Mutations in a minibinder designed against the phosphatase KdsC

The target was 3-deoxy-D-manno-octulosonate 8-phosphate phosphatase KdsC from Ignavibacteriota.

Target sequence: MEKLKSLDIKLVITDVDGVLTDGGLYYTNDGLIMKKFNVKDGMGARIIKNFGIKTAIISTDTSEVIRVRGEKMNIDYLFLGIWDKENKMKEICELENILPENVAFIGDDVNDIGIINEVGFSACPVDAVGEIKNRVDLVLQNKGGEGVFRELIDLILSAKK

Starting binder sequence: MDLKKVVRELRAEGKSKEQVYVELAERIAEERGTEVIVFFSPDPKVSMAEPVVIMGKVLGLSKKEIKEIAEVQPGVDKDEFEEALKELEENQ

Co-folded model of the target and the binder:
Amino acid sequence: MEKLKSLDIKLVITDVDGVLTDGGLYYTNDGLIMKKFNVKDGMGARIIKNFGIKTAIISTDTSEVIRVRGEKMNIDYLFLGIWDKENKMKEICELENILPENVAFIGDDVNDIGIINEVGFSACPVDAVGEIKNRVDLVLQNKGGEGVFRELIDLILSAKK
Amino acid sequence: MDLKKVVRELRAEGKSKEQVYVELAERIAEERGTEVIVFFSPDPKVSMAEPVVIMGKVLGLSKKEIKEIAEVQPGVDKDEFEEALKELEENQ
């Protein structure tokens, strides 16, 4: 919390599976794909936009469900099929004329270690893998899919007071 | 929510089995304070039996609610539904 107060966060980046969702994979052999999202996360994205802070989704997943969710949340940057999240974050920083220190990131698994090491503030859900919990600046109180993105947003906005 | 009534209304509007499934799932999610997004294969040969069980798993529906949906959801093969429901119970 003290670190967050010292930062000027201008961009919040989230993964999808295990953060915006519970990490469950729900599909059939016949092509159904279903993901459940928390409405509090959607409201969080709307609220933080009013403070001039940009939002992004960077996901390794290419599912159309994620594209639809990002559009419904009015996410500023939506990148799917991205394995090198650190580089994509830096590209967004160049577009926005900000530094990685102005970025907050929330993720839940070891493929997020690179971006976690480079952003100004990192967080994870309480049910993230242990290696991630040991590396982030803050382990949040909610599980993935239970409004944990909103929790981070609320903390960022509270820190700006 | 009266699940059978909702399904019957959607069918009366001329909606396909896929449309009925997706719209029902969206209404249940909304009632429960969540949002579900469903992407569906266009294969018309697909039985809706496993999809109905998956809807129940995702949305936390009771076994009674899942069975009620299966009775009225178009495209549900009853034998396949009973097998899918049995597999769900064995994996809990």
């Amino acid at each position: 919390m003290e670190k967050l107060k010292s930062l000027d966060i201008k961009l919040v980046i989230t993964d999808v599976d295990g953060v915006l969702t519970d990490g469950g994979l729900y599909y059939t052999n016949d092509g159904l794909i279903m993901k459940k999202f928390n409405v509090k996360d959607g409201m969080g994205a709307r609220i933080i936009k009013n403070f001039g802070i940009k939002t992004a989704i960077i996901s390794t997943d290419t599912s159309e469900v994620i594209r639809v969710r990002g559009e419904k949340m009015n996410i500023d940057y939506l990148f799917l099929g991205i394995w090198d999240k650190e580089n994509k974050m830096k590209e967004i920083c160049e577009l926005e004329n900000i530094l990685p220190e102005n970025v907050a990131f929330i993720g839940d698994d070891v493929n997020d270690i690179g971006i976690i090491n480079e952003v100004g503030f990192s967080a994870c859900p309480v049910d993230a893998v242990g290696e991630i919990k040991n590396r982030v600046d803050l382990v949040l109180q909610n599980k993935g899919g239970e409004g944990v993105f909103r929790e981070l947003i609320d903390l960022i906005l509270s820190a700006k007071k | 929510m009266d699940l059978k009534k909702v399904v019957r209304e959607l069918r009366a509007e001329g909606k396909s089995k896929e449309q009925v499934y997706v719209e029902l799932a969206e209404r249940i999610a909304e009632e429960r304070g969540t949002e579900v997004i469903v992407f569906f294969s266009p294969d018309p040969k697909v039985s809706m039996a496993e999809p109905v069980v998956i809807m129940g798993k995702v949305l936390g529906l009771s076994k009674k609610e899942i069975k009620e949906i299966a009775e009225v959801q178009p495209g549900v093969d009853k034998d396949e539904f009973e097998e899918a429901l049995k597999e769900l119970e064995e994996n809990q």

Nothing was measured in the laboratory; all structures and effects on binding are computed predictions.

K57G ranked lower than the starting design. Lys57, in the binder's third helix, had only grazed target Tyr26, yet with glycine the complex could not be modelled reliably. Glycine's tendency to destabilize helices may have mattered more than that small contact.

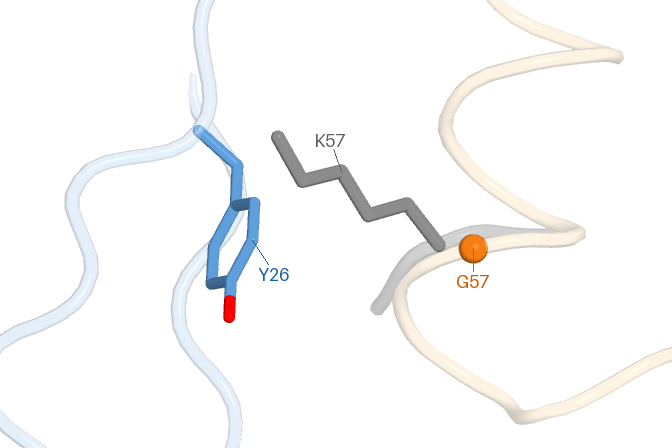
K57G near target Tyr26, with the old side chain in gray, the new one in orange and target residues in blue. The close-ups each come from a single predicted structure, whose polar contacts are dashed; the text follows the consensus of the predictions, so the two can differ.

E50R was predicted to bind worse than the starting design. Binder Glu50, also in the third helix, had rested against target Thr28, close to the negative charge of target Asp30. Arginine might have seemed a better electrostatic partner, but this design's placement was too uncertain to show its contacts.

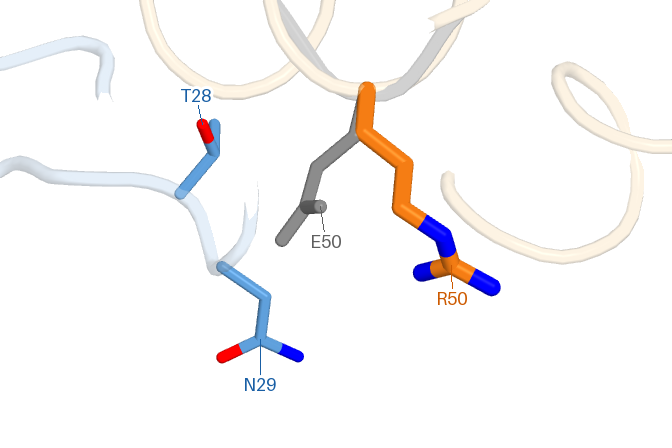
E50R, overlaid on the earlier design's pose, with target Thr28 and Asn29.

With T34Y, predicted affinity rose, giving a new best design so far. Thr34, on the binder's first strand, had contacted only target Lys36. Tyrosine kept that contact, reached target Phe37, Asn38 and Glu146, and hydrogen-bonded to Glu146. Binder Gly33 also gained a backbone hydrogen bond with target Val39. A long aromatic side chain with a polar tip apparently suited a surface that threonine could not span.

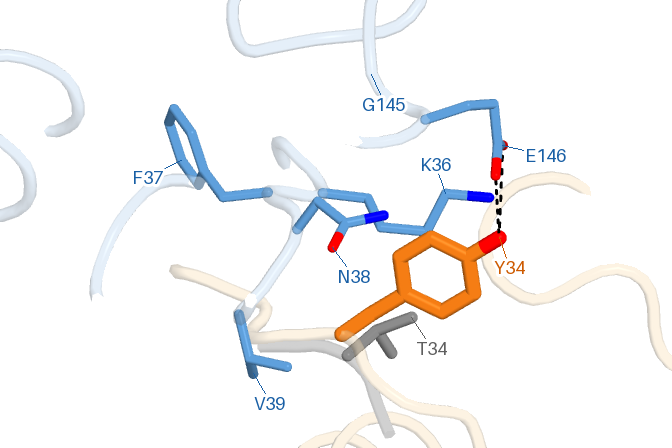
T34Y with target Lys36, Phe37, Asn38, Val39, Gly145 and Glu146.

Adding I54L strengthened the modelled interaction, and it too was kept. In the third helix, Ile54 had made only glancing contact with target Tyr26, Tyr27, Thr28 and Leu32, whereas leucine settled against Tyr26, Tyr27 and Thr28. Binder Glu50 now also met target Asn29 and hydrogen-bonded to its backbone. Leucine branches farther from the main chain, which probably let the helix fit this loop more closely.

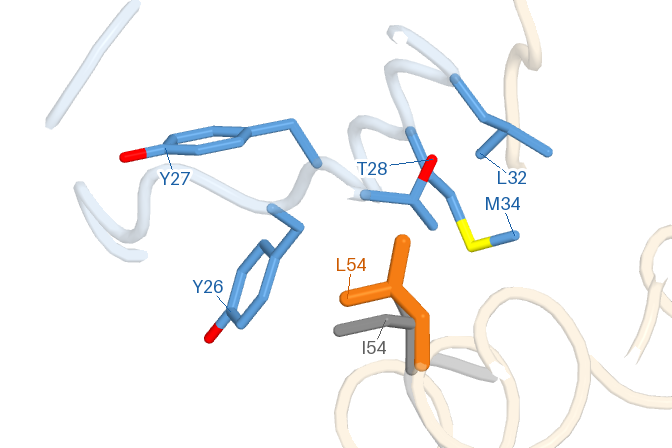
I54L with target Tyr26, Tyr27, Thr28, Leu32 and Met34.

E50A ranked below the best design so far, which now carried T34Y+I54L. Alanine hardly reached target Thr28 and lost glutamate's contact and hydrogen bond with target Asn29. Removing a negative charge near the target's acidic Asp30 evidently did not make up for this.

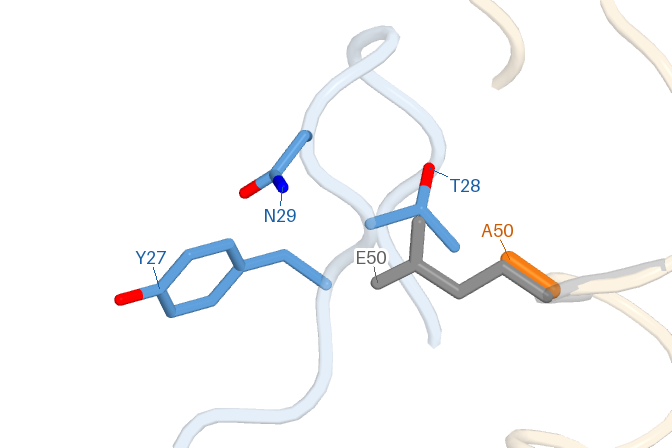
E50A with target Tyr27, Thr28 and Asn29.

G33L+I37G was predicted to bind far worse, and no dependable binding arrangement emerged. Binder Gly33, in a loop, had bonded to the backbone of target Val39. Binder Ile37 had paired with the backbone of target Lys35 while its side chain lay against target Phe37, Val65, Val68 and Arg69. Stripping that hydrophobic side chain could have been costly, as could restricting the loop, but the effects were not separated.

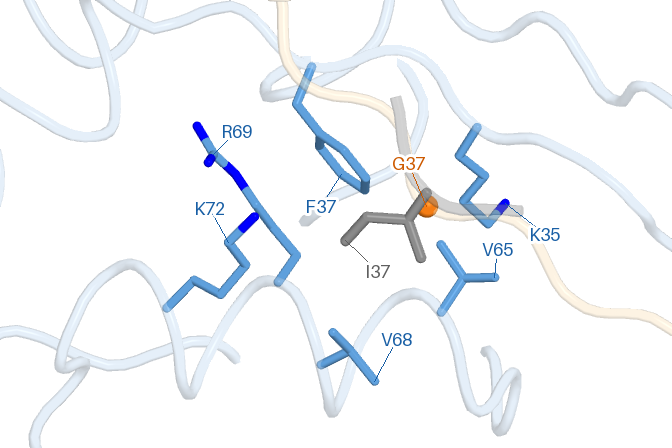
I37G with target Lys35, Phe37, Val65, Val68, Arg69 and Lys72.

A25E lowered predicted affinity. Ala25, in the binder's second helix, had brushed target Met34, while glutamate found no consistent partner. Binder Tyr21 lost its contact with Met34, although binder Leu54 gained one. A charge was probably poorly accommodated beside this hydrophobic residue.

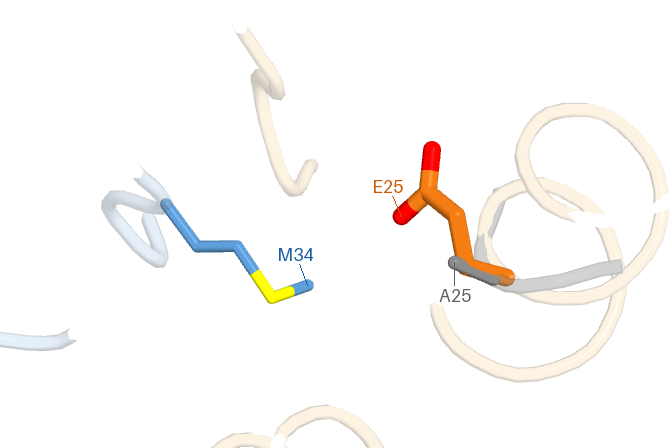
A25E with target Met34.

For E50M, the modelled interaction became much weaker. Methionine is similar in length to glutamate, but it lost the hydrogen bond to target Asn29 and only skimmed target Thr28. Binder Pro51 and Leu54 also lost contact with Thr28, suggesting that length alone could not hold the helix against the loop.

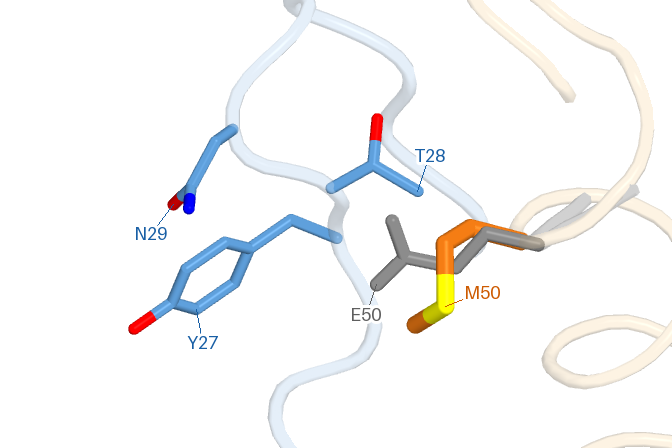
E50M with target Tyr27, Thr28 and Asn29.

P51N also ranked far lower. Pro51, in the binder's third helix, had lain against target Thr28 and Leu32; asparagine retained only Leu32. Binder Glu50 lost its hold on target Thr28 and Asn29, despite new contacts made by binder Val46 and Leu54. Proline's rigid ring may have positioned its neighbour as well as supplying nonpolar surface.

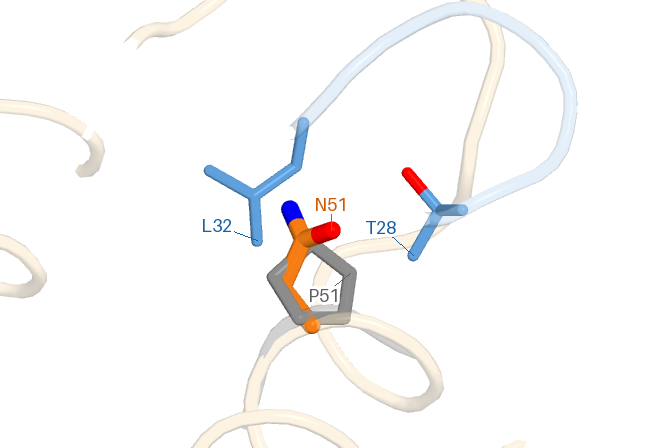
P51N with target Thr28 and Leu32.

The E50H design was predicted to bind worse. Although histidine can form hydrogen bonds, it did not reproduce glutamate's bond to target Asn29 and scarcely met target Thr28. A new backbone hydrogen bond between binder Ser41 and target Gly31 did not appear to compensate. Polarity alone seemed insufficient without glutamate's shape or charge.

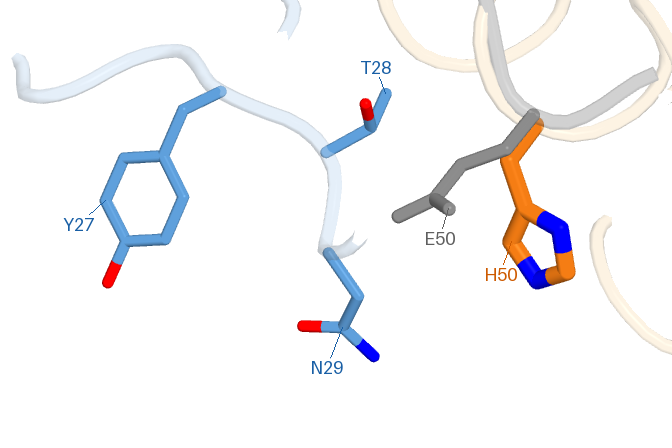
E50H with target Tyr27, Thr28 and Asn29.

V46T left predicted affinity essentially unchanged and was not adopted. Val46, in a binder loop, had touched target Asp30, whereas the similarly shaped but more polar threonine made no lasting contact. That interaction therefore seemed to contribute little.

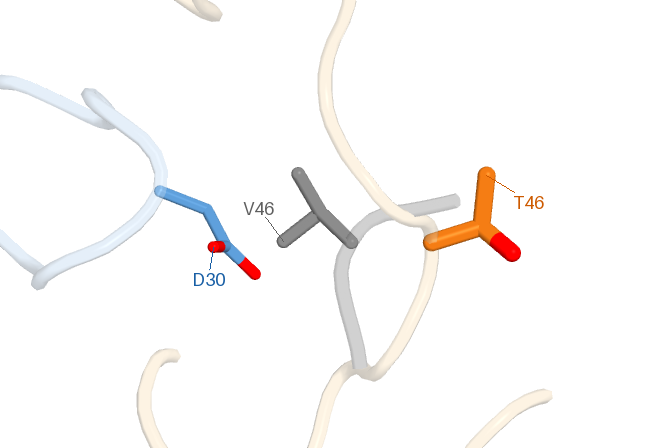
V46T with target Asp30.

With E35R+E50I, predicted affinity fell steeply. Arg35, on the binder's first strand, preserved the backbone pairing with target Phe37, but replaced a salt bridge to target Arg69 with a positive charge near target Arg69 and Lys72. Binder Ile50 lost the bond to target Asn29, and binder Leu54 came away from target Thr28. Both repulsion and loosening at the loop were plausible causes.

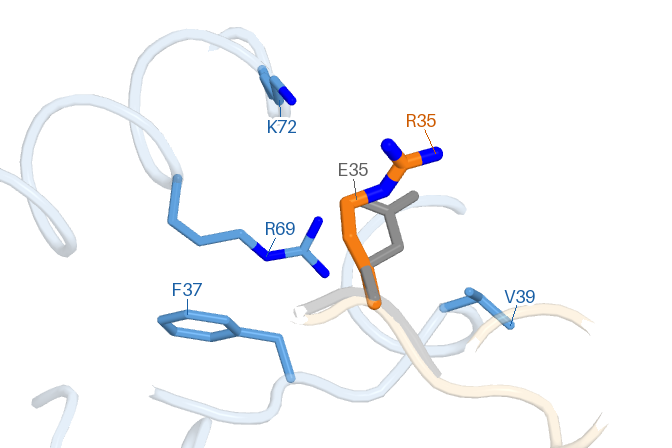
E35R with target Phe37, Val39, Arg69 and Lys72.

E35Q+S41A ranked far below the best design so far. Binder Gln35 kept the backbone pairing but offered target Arg69 a neutral hydrogen bond instead of a salt bridge. In a binder loop, Ala41 still touched target Gly31 but lacked serine's hydrogen bond to the backbone of target Asp30. Binder Leu54 again lost target Thr28. The decline could not be assigned to either mutation alone.

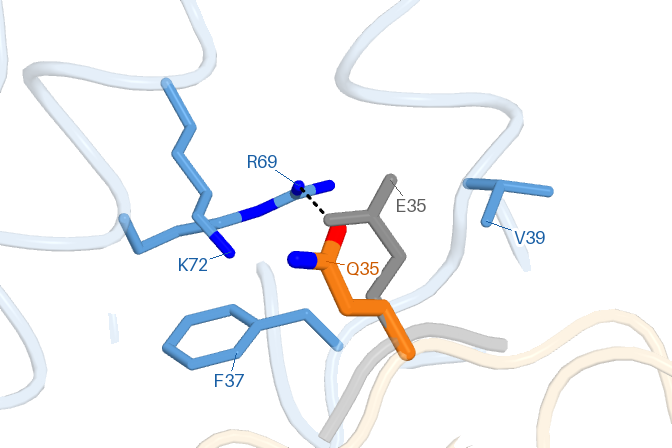
E35Q with target Phe37, Val39, Arg69 and Lys72.

V38M+F39I was predicted to bind better and became the best design so far. On the binder's first strand, Met38 contacted target Leu32 and Met34, as valine had. Ile39 retained phenylalanine's backbone pairing with target Ile33 and its contact with target Glu64, and added target Val65. Binder Leu54 gained target Leu32 and Met34, and binder Glu50 made a further hydrogen bond to target Asn29. Closer hydrophobic packing may explain the gain, though neither mutation was tested alone.

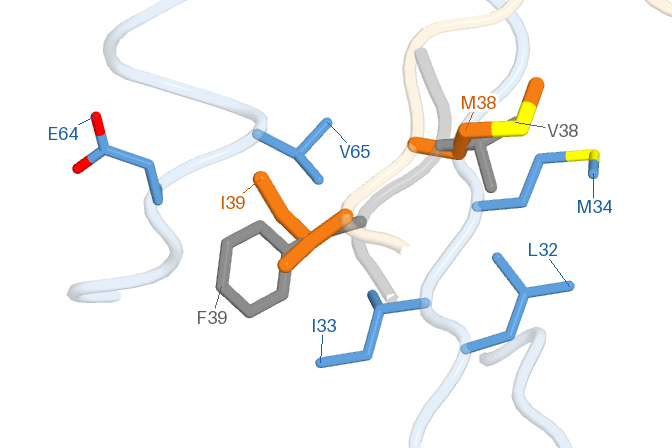
V38M+F39I with target Leu32, Ile33, Met34, Glu64 and Val65.

F40W ranked about level with that design and was not kept. In the loop following the binder's first strand, tryptophan lay against target Leu32 just as phenylalanine had. Binder Asp43 gained a backbone hydrogen bond to target Asp30, and binder Glu50 no longer sat close to that like charge, but neither change brought a clear benefit.

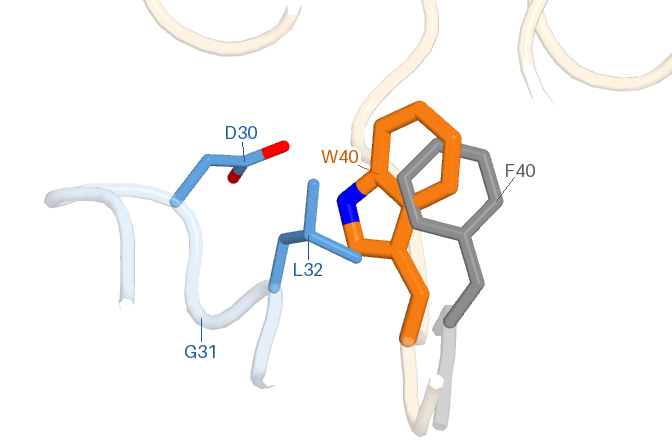
F40W with target Asp30, Gly31 and Leu32.

L59V greatly weakened the modelled interaction. Leu59, in the binder's third helix, had leaned on target Lys36, which the shorter valine did not steadily reach. Binder Tyr21 lost target Leu32 and Met34, and binder Val36 lost Met34, although binder Ser41 gained a backbone bond with target Gly31. These wider losses suggested that leucine also supported the surrounding binder surface.

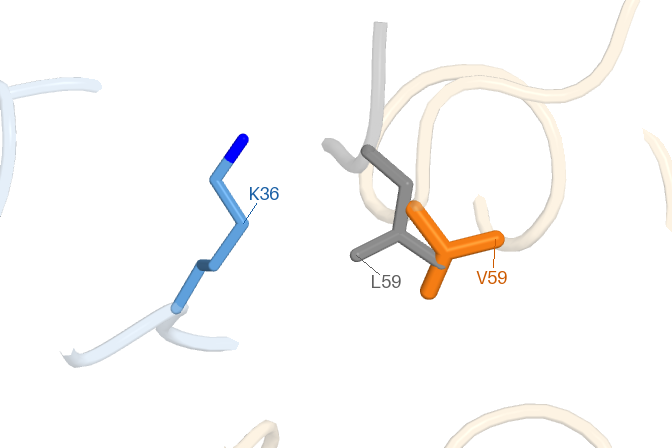
L59V with target Lys36.

Y21F lowered predicted affinity and was not retained. In the binder's second helix, phenylalanine contacted target Leu32 and Met34 just as tyrosine had. The contacts did not explain why removing the hydroxyl was unfavorable.

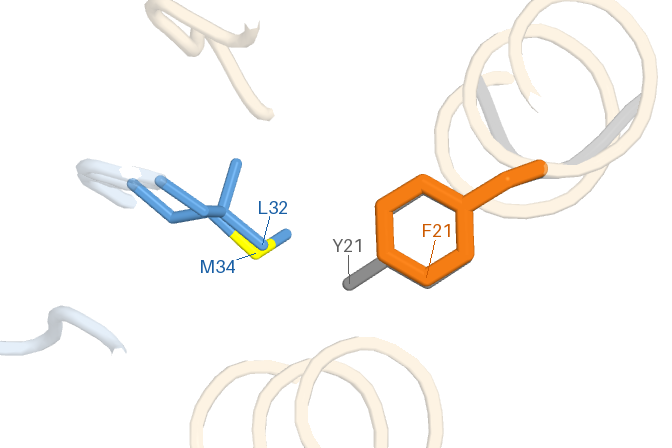
Y21F with target Leu32 and Met34.

The best design overall carried T34Y+V38M+F39I+I54L. It ranked far higher than the starting design, and its interface was predicted with confidence.

Final binder sequence: MDLKKVVRELRAEGKSKEQVYVELAERIAEERGYEVIMIFSPDPKVSMAEPVVLMGKVLGLSKKEIKEIAEVQPGVDKDEFEEALKELEENQ

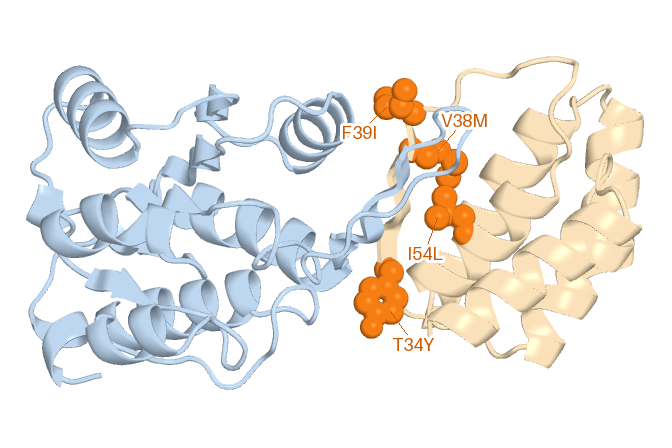
The final complex, with the target in pale blue, the binder in pale orange and side chains that differ from the start as orange spheres.

Overall, the predictions favored a binder strand that paired with the backbone of target Ile33, Lys35 and Phe37, extended by a bond from binder Gly33 to target Val39. Along that strand, they favored tyrosine at position 34 reaching target Glu146, an acidic residue at 35 facing target Arg69 and Lys72, and hydrophobic side chains at 37 to 39 covering target Leu32, Met34, Phe37, Val65 and Val68. The evidence for positions 33, 35 and 37 to 39 came from paired mutations only.

Against the target loop from Tyr26 to Leu32, the predictions favored binder Glu50 hydrogen-bonded to target Asn29, with binder Pro51 and Leu54 alongside. They also favored keeping binder Leu59 against target Lys36 and binder Tyr21 against target Leu32 and Met34. Conservative changes at binder positions 40 and 46 made little difference. The changes to avoid, according to the predictions, were glycine at 57, a negative charge at 25, shortening Leu59, exchanging Pro51 for asparagine, and every tested replacement of Glu50, despite its proximity to target Asp30.